# Editing a minibinder against a CBS domain-containing protein

The binder covers a mostly helical surface of a CBS domain-containing protein, where alanines and larger hydrophobic residues lie between charged arginines and aspartates. All structures here are predicted, and every outcome comes from computed assessment of their interfaces rather than from measurement.

Target sequence: MKISDIMTRNVQVADPQQSIREAAATMARIDSGALLVGEGDRLVGMITDRDIAIRAVAGGLSGDTPLGRIMSGDIHYCFEDEDVQHVARNMADIQMRRLPVLNREKRLVGVVSLGNIASCRDQASSATVLQGVAQAHY

Starting binder, 67 residues: GPPPESPEAREYRKRFAAAVARLERAEDSEERREAYEEALSLLEAPKGDVDPAIFKLARRYIDRLGQ

Folding the sequences together gives this model.
């Protein structure tokens, strides 16, 4: 089973020229602590609520500041043709609940989450993931 | 270049960054509570005209760390 079989294809991506006000509003609206930043379908960064707290607030930056100025360029990802069990193991190792998914041309094609993996047909793997997610919520 | 920010504003930003770093490093509940209260007090201080969307997200971040 490949990542492309289970990934979410509708990816919300911010543009590096968008303002941090817009990014903060988006992250609050979708209840997310992170937002992917791209130029078209090319992933170029990520911004987190920590980036907002540290770089925007402590740095005295206005809400009009472009995302590209404060985003992180060091992004973990996986490829759509990778094996699901291999990626799931790597996500656990780096403690990531979501990964951007790229094709081999390095274009963003989706996002894979622990929820996607929990829905896969591997009963043992699905049970393990579901138990971990439930414990993280309390 | 642009004029330097007032010394008071620079100090405020340094204190806020330090409080958040202390909160991120907190290893027990008492230290976490103290760092959280300091970071929140500095975030809510009236000196800065922080954009409401940025404020809300920064507040959510430090609240999550303070749990």
């Amino acid at each position: 089973m490949k990542i492309s079989d289970i990934m979410t294809r509708n990816v919300q991506v911010a543009d590096p020229q968008q303002s941090i006000r817009e990014a903060a509003a988006t992250m609050a609206r979708i209840d997310s602590g992170a937002l992917l930043v791209g130029e078209g379908d090319r992933l170029v960064g990520m911004i987190t609520d920590r980036d907002i707290a540290i770089r925007a607030v402590a740095g005295g930056l206005s809400g009009d500041t472009p995302l590209g100025r404060i985003m992180s360029g060091d992004i973990h990802y996986c490829f759509e043709d990778e094996d699901v069990q291999h990626v799931a193991r790597n996500m656990a190792d780096i403690q990531m609940r979501r990964l951007p998914v790229l094709n081999r041309e390095k274009r963003l094609v989706g996002v894979v989450s622990l929820g996607n993996i929990a829905s896969c047909r591997d009963q043992a793997s699905s049970a393990t993931v579901l138990q971990g997610v439930a414990q993280a919520h309390y | 270049g642009p004029p330097p920010e007032s010394p008071e504003a620079r100090e405020y930003r340094k204190r806020f960054a330090a409080a958040v770093a202390r909160l991120e490093r907190a290893e027990d509940s008492e230290e976490r509570r103290e760092a959280y209260e300091e970071a929140l007090s500095l975030l809510e201080a009236p000196k800065g005209d922080v954009d409401p969307a940025i404020f809300k997200l920064a507040r959510r971040y430090i609240d999550r760390l303070g749990q």

The binder meets this surface mainly through its first and third helices. Each candidate is built on, and compared with, the best design so far. Edited residues are always the binder's.

## Candidate 1: phenylalanine in place of Arg13, aspartate in place of Tyr61

Arg13, in helix 1, hydrogen-bonds to the backbone of target Ala58. Tyr61, in helix 3, lies against target Asp49, Arg50 and Ala53. The calculation strongly disfavors the pair. No reliable pose emerges, but plausible costs are a lost hydrogen bond and a negative charge beside target Asp49.

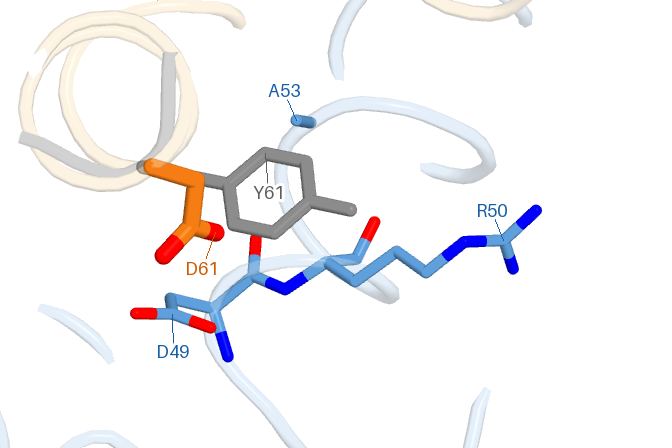
Aspartate (orange) in place of Tyr61 (gray), overlaid on the earlier pose, with target Asp49, Arg50 and Ala53 in blue. Here and below, any dashes link polar atoms that lie close in one sampled model; only those that persist from model to model count as bonds in the text.

## Candidate 2: isoleucine in place of Pro46, leucine in place of Tyr61

Pro46, in helix 2, has no lasting target contact, while Tyr61 covers target Asp49, Arg50 and Ala53. These edits are predicted to improve binding, and both carry forward. Ile46 grazes target Val57 and Leu61 rests on target Arg50. The contacts hardly explain the gain; removing a proline may steady the helix.

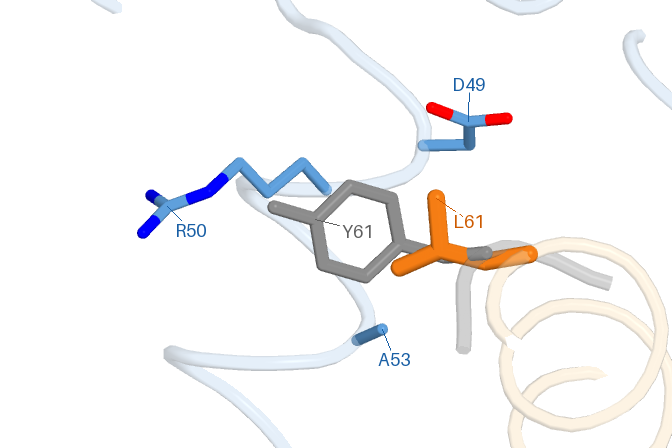
Leucine in place of Tyr61, beside target Asp49, Arg50 and Ala53.

## Candidate 3: alanine in place of Glu24, tyrosine in place of Leu57

Glu24, in helix 1, forms a salt bridge with target Arg50. Leu57, in helix 3, sits among target Ala24, Met27, Asp49 and Ile52. The combination is expected to hurt binding badly. It yields no dependable pose, perhaps because it both removes a charge pair and crowds a pocket.

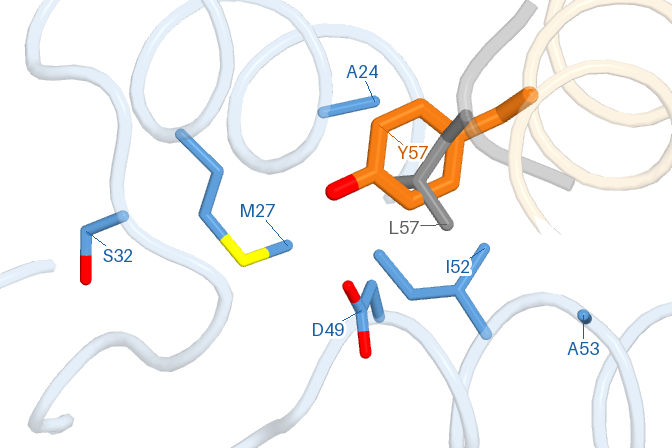
Tyrosine in place of Leu57, near target Ala24, Met27, Asp49 and Ile52.

## Candidate 4: alanine in place of Phe16, lysine in place of Arg64

Phe16, in helix 1, presses against target Val57, and Arg64, in helix 3, pairs with target Asp49. Binding is predicted to weaken. Lys64 keeps the salt bridge while Ala16 scarcely reaches the valine, so lost hydrophobic contact seems the likelier cause.

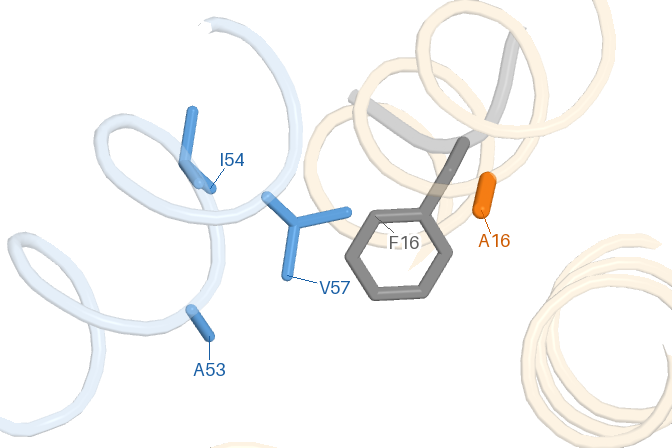
Alanine in place of Phe16, facing target Ala53, Ile54 and Val57.

## Candidate 5: leucine in place of Phe16, phenylalanine in place of Asp51

Phe16 contacts target Val57. Asp51, in a loop, touches target Gly63 and forms a salt bridge with target Arg21. The edits are predicted to diminish binding sharply. Phe51 keeps both neighbors but loses the charge pairing, and Leu16 only brushes the valine. Either loss could be responsible.

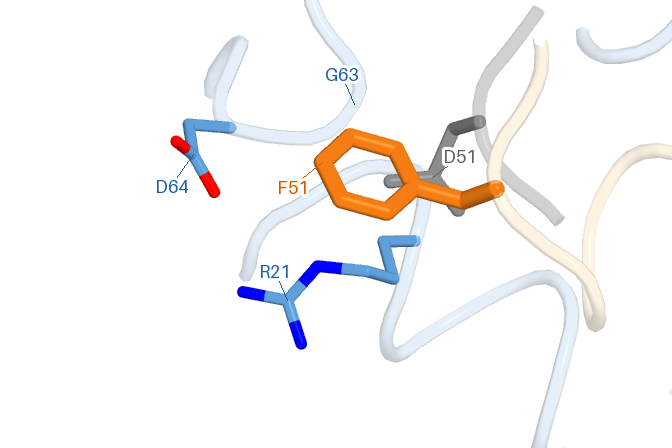
Phenylalanine in place of Asp51, with target Arg21, Gly63 and Asp64.

## Candidate 6: arginine in place of Glu24

Glu24 lies against target Arg50 and balances its charge. This single edit is disfavored by the calculation. Arg24 still touches that residue, so attraction has probably turned into repulsion.

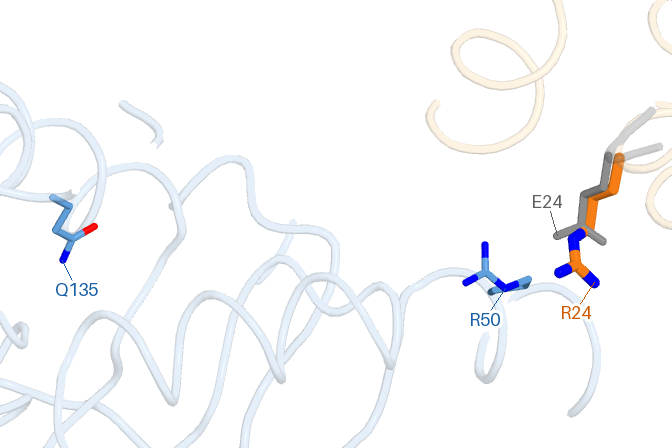
Arginine in place of Glu24, near target Arg50 and Gln135.

## Candidate 7: serine in place of Phe16, methionine in place of Arg60

Phe16 covers target Val57, and Arg60, in helix 3, forms a salt bridge with target Asp31. Predicted binding weakens greatly. Ser16 makes no consistent contact, and Met60 settles on target Ala28, which apparently cannot make up for the missing ring and charge pair.

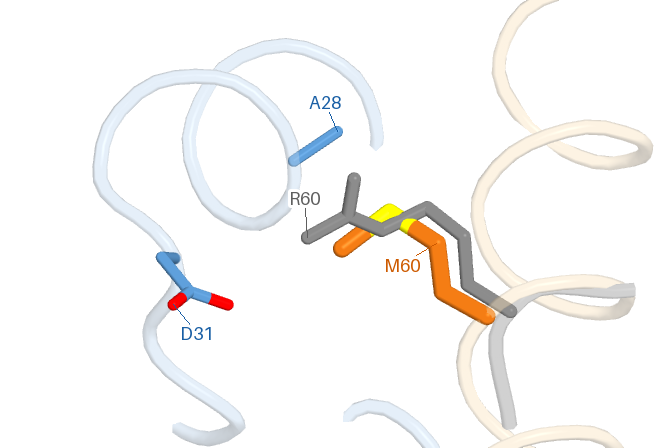
Methionine in place of Arg60, beside target Ala28 and Asp31.

## Candidate 8: valine in place of Leu57

Leu57 occupies the pocket formed by target Ala24, Met27, Asp49 and Ile52. The edit is predicted to strengthen binding and is kept. Valine touches the same residues, while binder Phe16 and Ala58 now reach target Ala53, and binder Val50 meets target Val57. The shorter side chain may let the binder seat more closely.

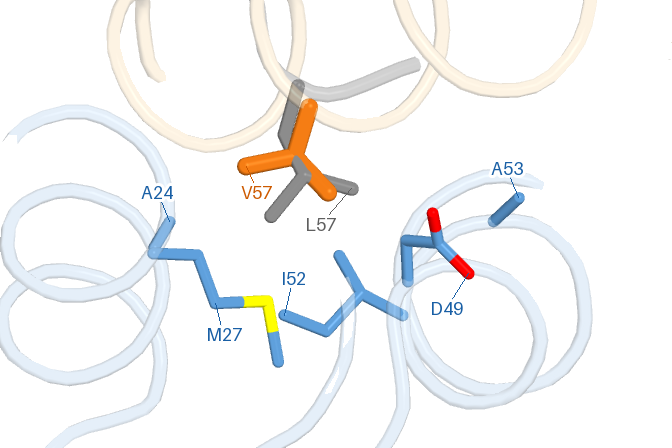
Valine in place of Leu57, among target Ala24, Met27, Asp49 and Ile52.

## Candidate 9: isoleucine in place of Phe16, leucine in place of Ile46

Phe16 now spans target Ala53, Val57 and Ala58, and Ile46 skims that valine. This pair is heavily disfavored by the calculation. Ile16 loses target Ala53 while Leu46 remains marginal, suggesting that a branched side chain cannot match the ring's reach.

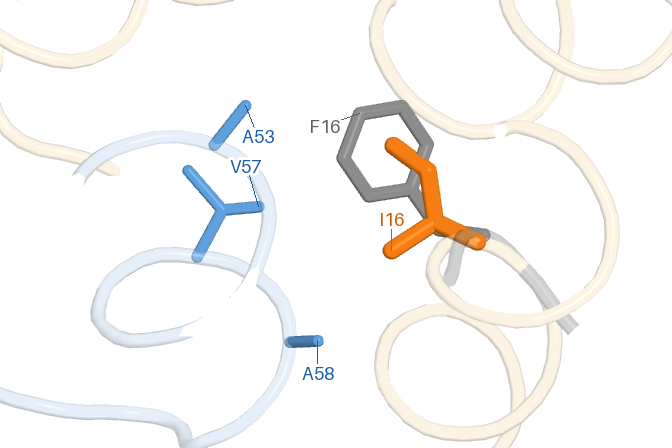
Isoleucine in place of Phe16, facing target Ala53, Val57 and Ala58.

## Candidate 10: leucine in place of both Phe16 and Val57

Phe16 lies across target Ala53, Val57 and Ala58, and binder Val57 fills the pocket by target Met27. The edits are predicted to impair binding severely. Leu16 retains only a glancing contact with target Val57, and Leu57 gains no new partners. Poorer packing probably compounds the reversal of candidate 8.

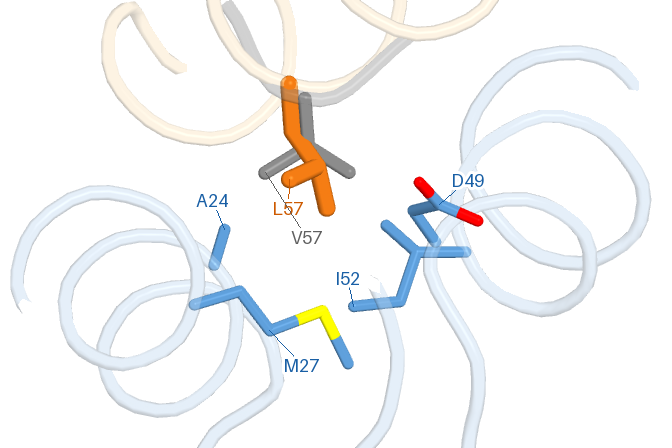
Leucine in place of binder Val57, among target Ala24, Met27, Asp49 and Ile52.

## Candidate 11: arginine in place of Ala9, valine in place of Asp49

Neither binder Ala9, in helix 1, nor binder Asp49, in helix 2, steadily touches the target. The change is expected to hurt binding. Arg9 grazes target Gly60, Val49 stays clear, and binder Arg13 and Val50 lose contacts with target Val57. The effect may therefore be indirect.

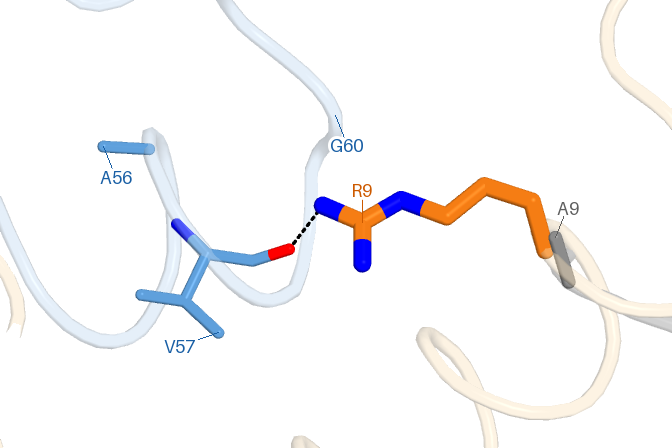
Arginine in place of Ala9, near target Ala56, Val57 and Gly60.

## Candidate 12: threonine in place of Arg13, phenylalanine in place of Leu61

Arg13 hydrogen-bonds to the backbone of target Val57, and Leu61 touches target Asp49 and Arg50. Predicted binding is essentially unchanged, and neither edit is kept. Thr13 bonds to the backbone of target Ala58 but misses target Gly60, while Phe61 adds target Ala53. Gains and losses may cancel.

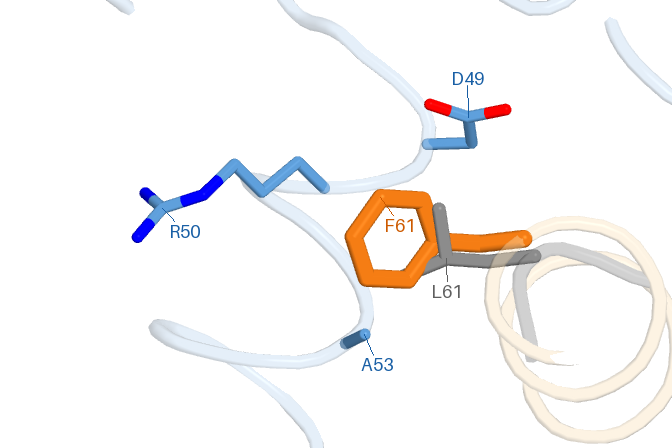
Phenylalanine in place of binder Leu61, beside target Asp49, Arg50 and Ala53.

## Candidate 13: phenylalanine in place of Ala17, arginine in place of Leu61

Ala17, in helix 1, just reaches target Ile54 and Ala58, while Leu61 rests on target Asp49 and Arg50. The calculation disfavors this candidate. Phe17 makes fuller contact and Arg61 pairs with target Asp49, but the new positive charge also sits near target Arg50, which may outweigh those gains.

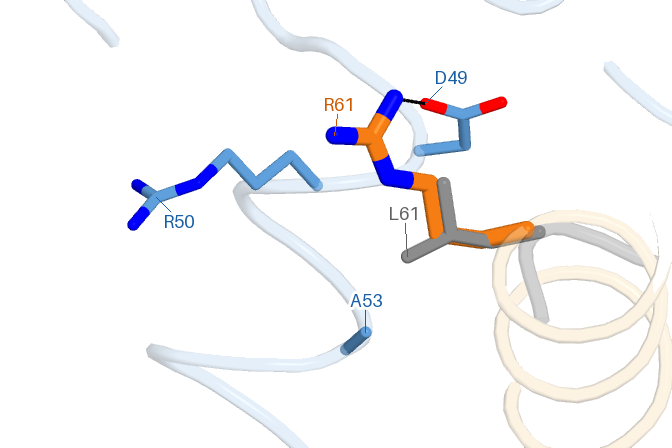
Arginine in place of binder Leu61, with target Asp49, Arg50 and Ala53.

## Candidate 14: tyrosine in place of Val57

Binder Val57 nestles among target Ala24, Met27, Asp49 and Ile52. This edit alone is predicted to weaken binding greatly. Tyrosine adds hydrogen bonds to the backbone of target Ala24 and Ala28, yet binder Phe16 comes away from target Ala53 and Val57. The bulky ring likely shifts the binder at the expense of packing elsewhere.

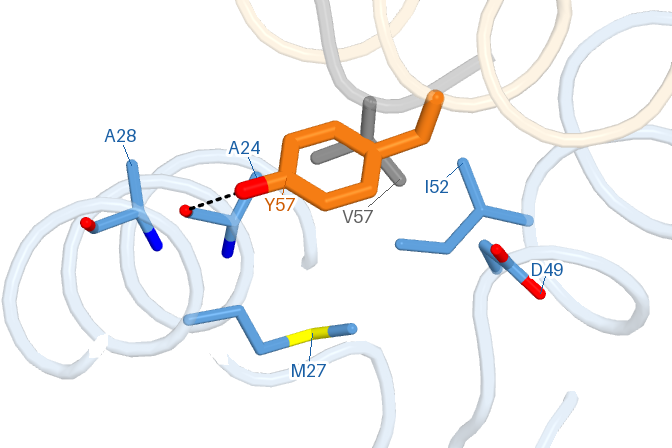
Tyrosine in place of binder Val57, among target Ala24, Met27, Ala28, Asp49 and Ile52.

## Candidate 15: leucine in place of Ile54, tyrosine in place of Leu61

Binder Ile54, in helix 3, contacts target Ile20 and Ile52, and Leu61 contacts target Asp49 and Arg50. Together the edits are predicted to boost binding, and both carry forward. Leu54 keeps the same partners, while the restored Tyr61 adds target Ala53. Broader coverage or a better-fitting leucine could account for the gain; neither is tested alone.

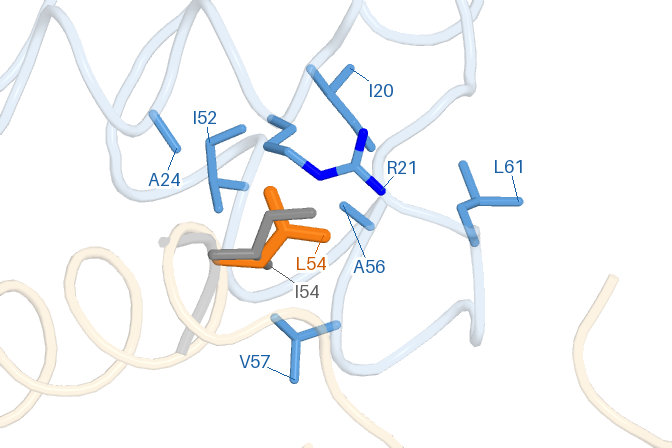
Leucine in place of binder Ile54, near target Ile20, Arg21, Ile52 and Ala56.

## Candidate 16: isoleucine in place of Val20, tryptophan in place of Val57

Val20, in helix 1, leans on target Ile54, and binder Val57 occupies the pocket by target Met27. The pair is predicted to impair binding. Ile20 only brushes target Arg50. Trp57 hydrogen-bonds to the backbone of target Ala24 but loses target Met27, and binder Phe16 leaves target Val57. Crowding is again plausible, though either edit may contribute.

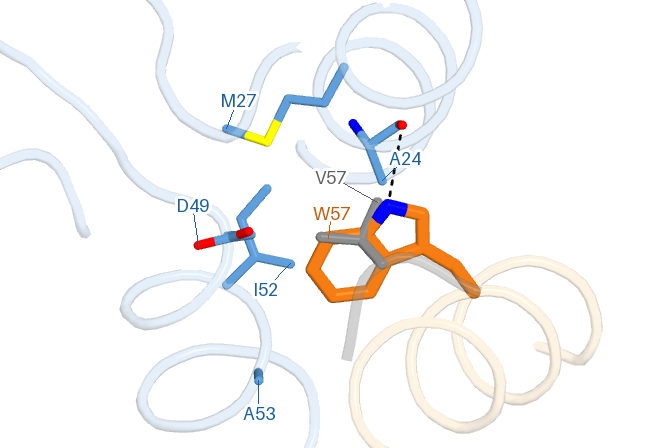
Tryptophan in place of binder Val57, near target Ala24, Met27, Asp49, Ile52 and Ala53.

## Candidate 17: alanine in place of Pro3, serine in place of Lys47

Pro3, in the opening loop, and Lys47, in helix 2, have no stable target contacts. The edits are expected neither to help nor to hurt, and are not kept. Their replacements also stay off the target, which probably explains the neutral result.

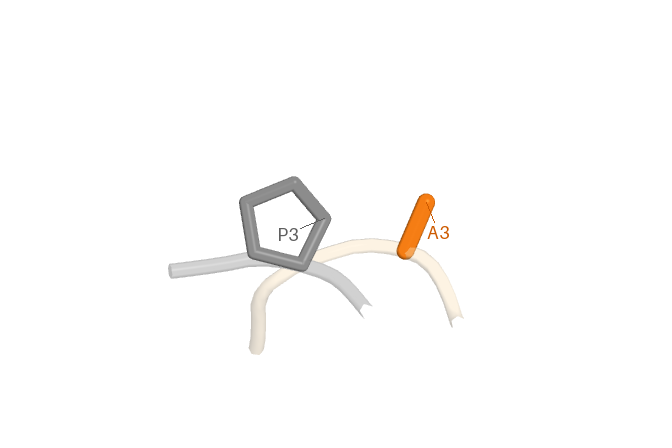
Alanine in place of Pro3, with no target residue close enough to show.

## The best design overall

Candidate 15 comes out best and is predicted to bind far better than the start. It carries isoleucine in place of Pro46, leucine in place of Ile54 and valine in place of Leu57, with position 61 back at tyrosine.

Final sequence: GPPPESPEAREYRKRFAAAVARLERAEDSEERREAYEEALSLLEAIKGDVDPALFKVARRYIDRLGQ

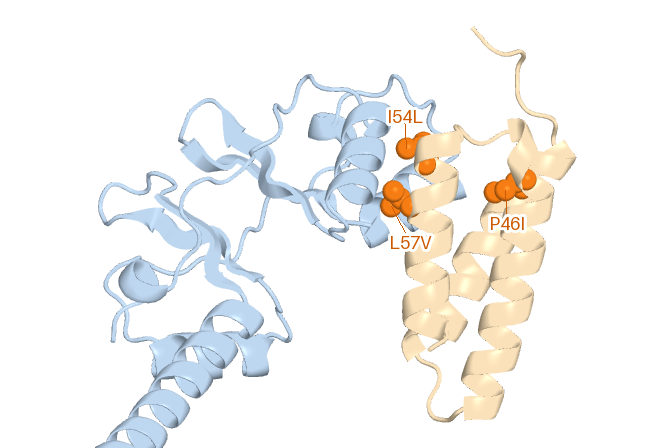
The final complex, with the target pale blue, the binder pale orange and side chains that differ from the start as orange spheres.

## What this target wants from a binder

The predictions favor a closely fitted hydrophobic center. Binder position 57 does best with compact valine, which beats leucine and tyrosine in single edits. Nearby, the best design sets Leu54 against target Ile20 and Ile52, and Tyr61 across target Asp49, Arg50 and Ala53. Leucine and phenylalanine also appear acceptable at 61. Binder Phe16 seems to need its ring over target Val57 and Ala58: every replacement is disfavored, although each comes with a second edit.

Around that center, the predictions favor complementary charges: binder Glu24 with target Arg50, binder Asp51 with target Arg21, and binder Arg64 with target Asp49. Only the first is tested alone. Binder Arg13 adds a hydrogen bond to the target backbone.

The calculations argue against large aromatics at binder position 57, even when they add hydrogen bonds, and against positive charge at 24. Less directly, they also argue against either charge at 61 and against giving up the ring at 16.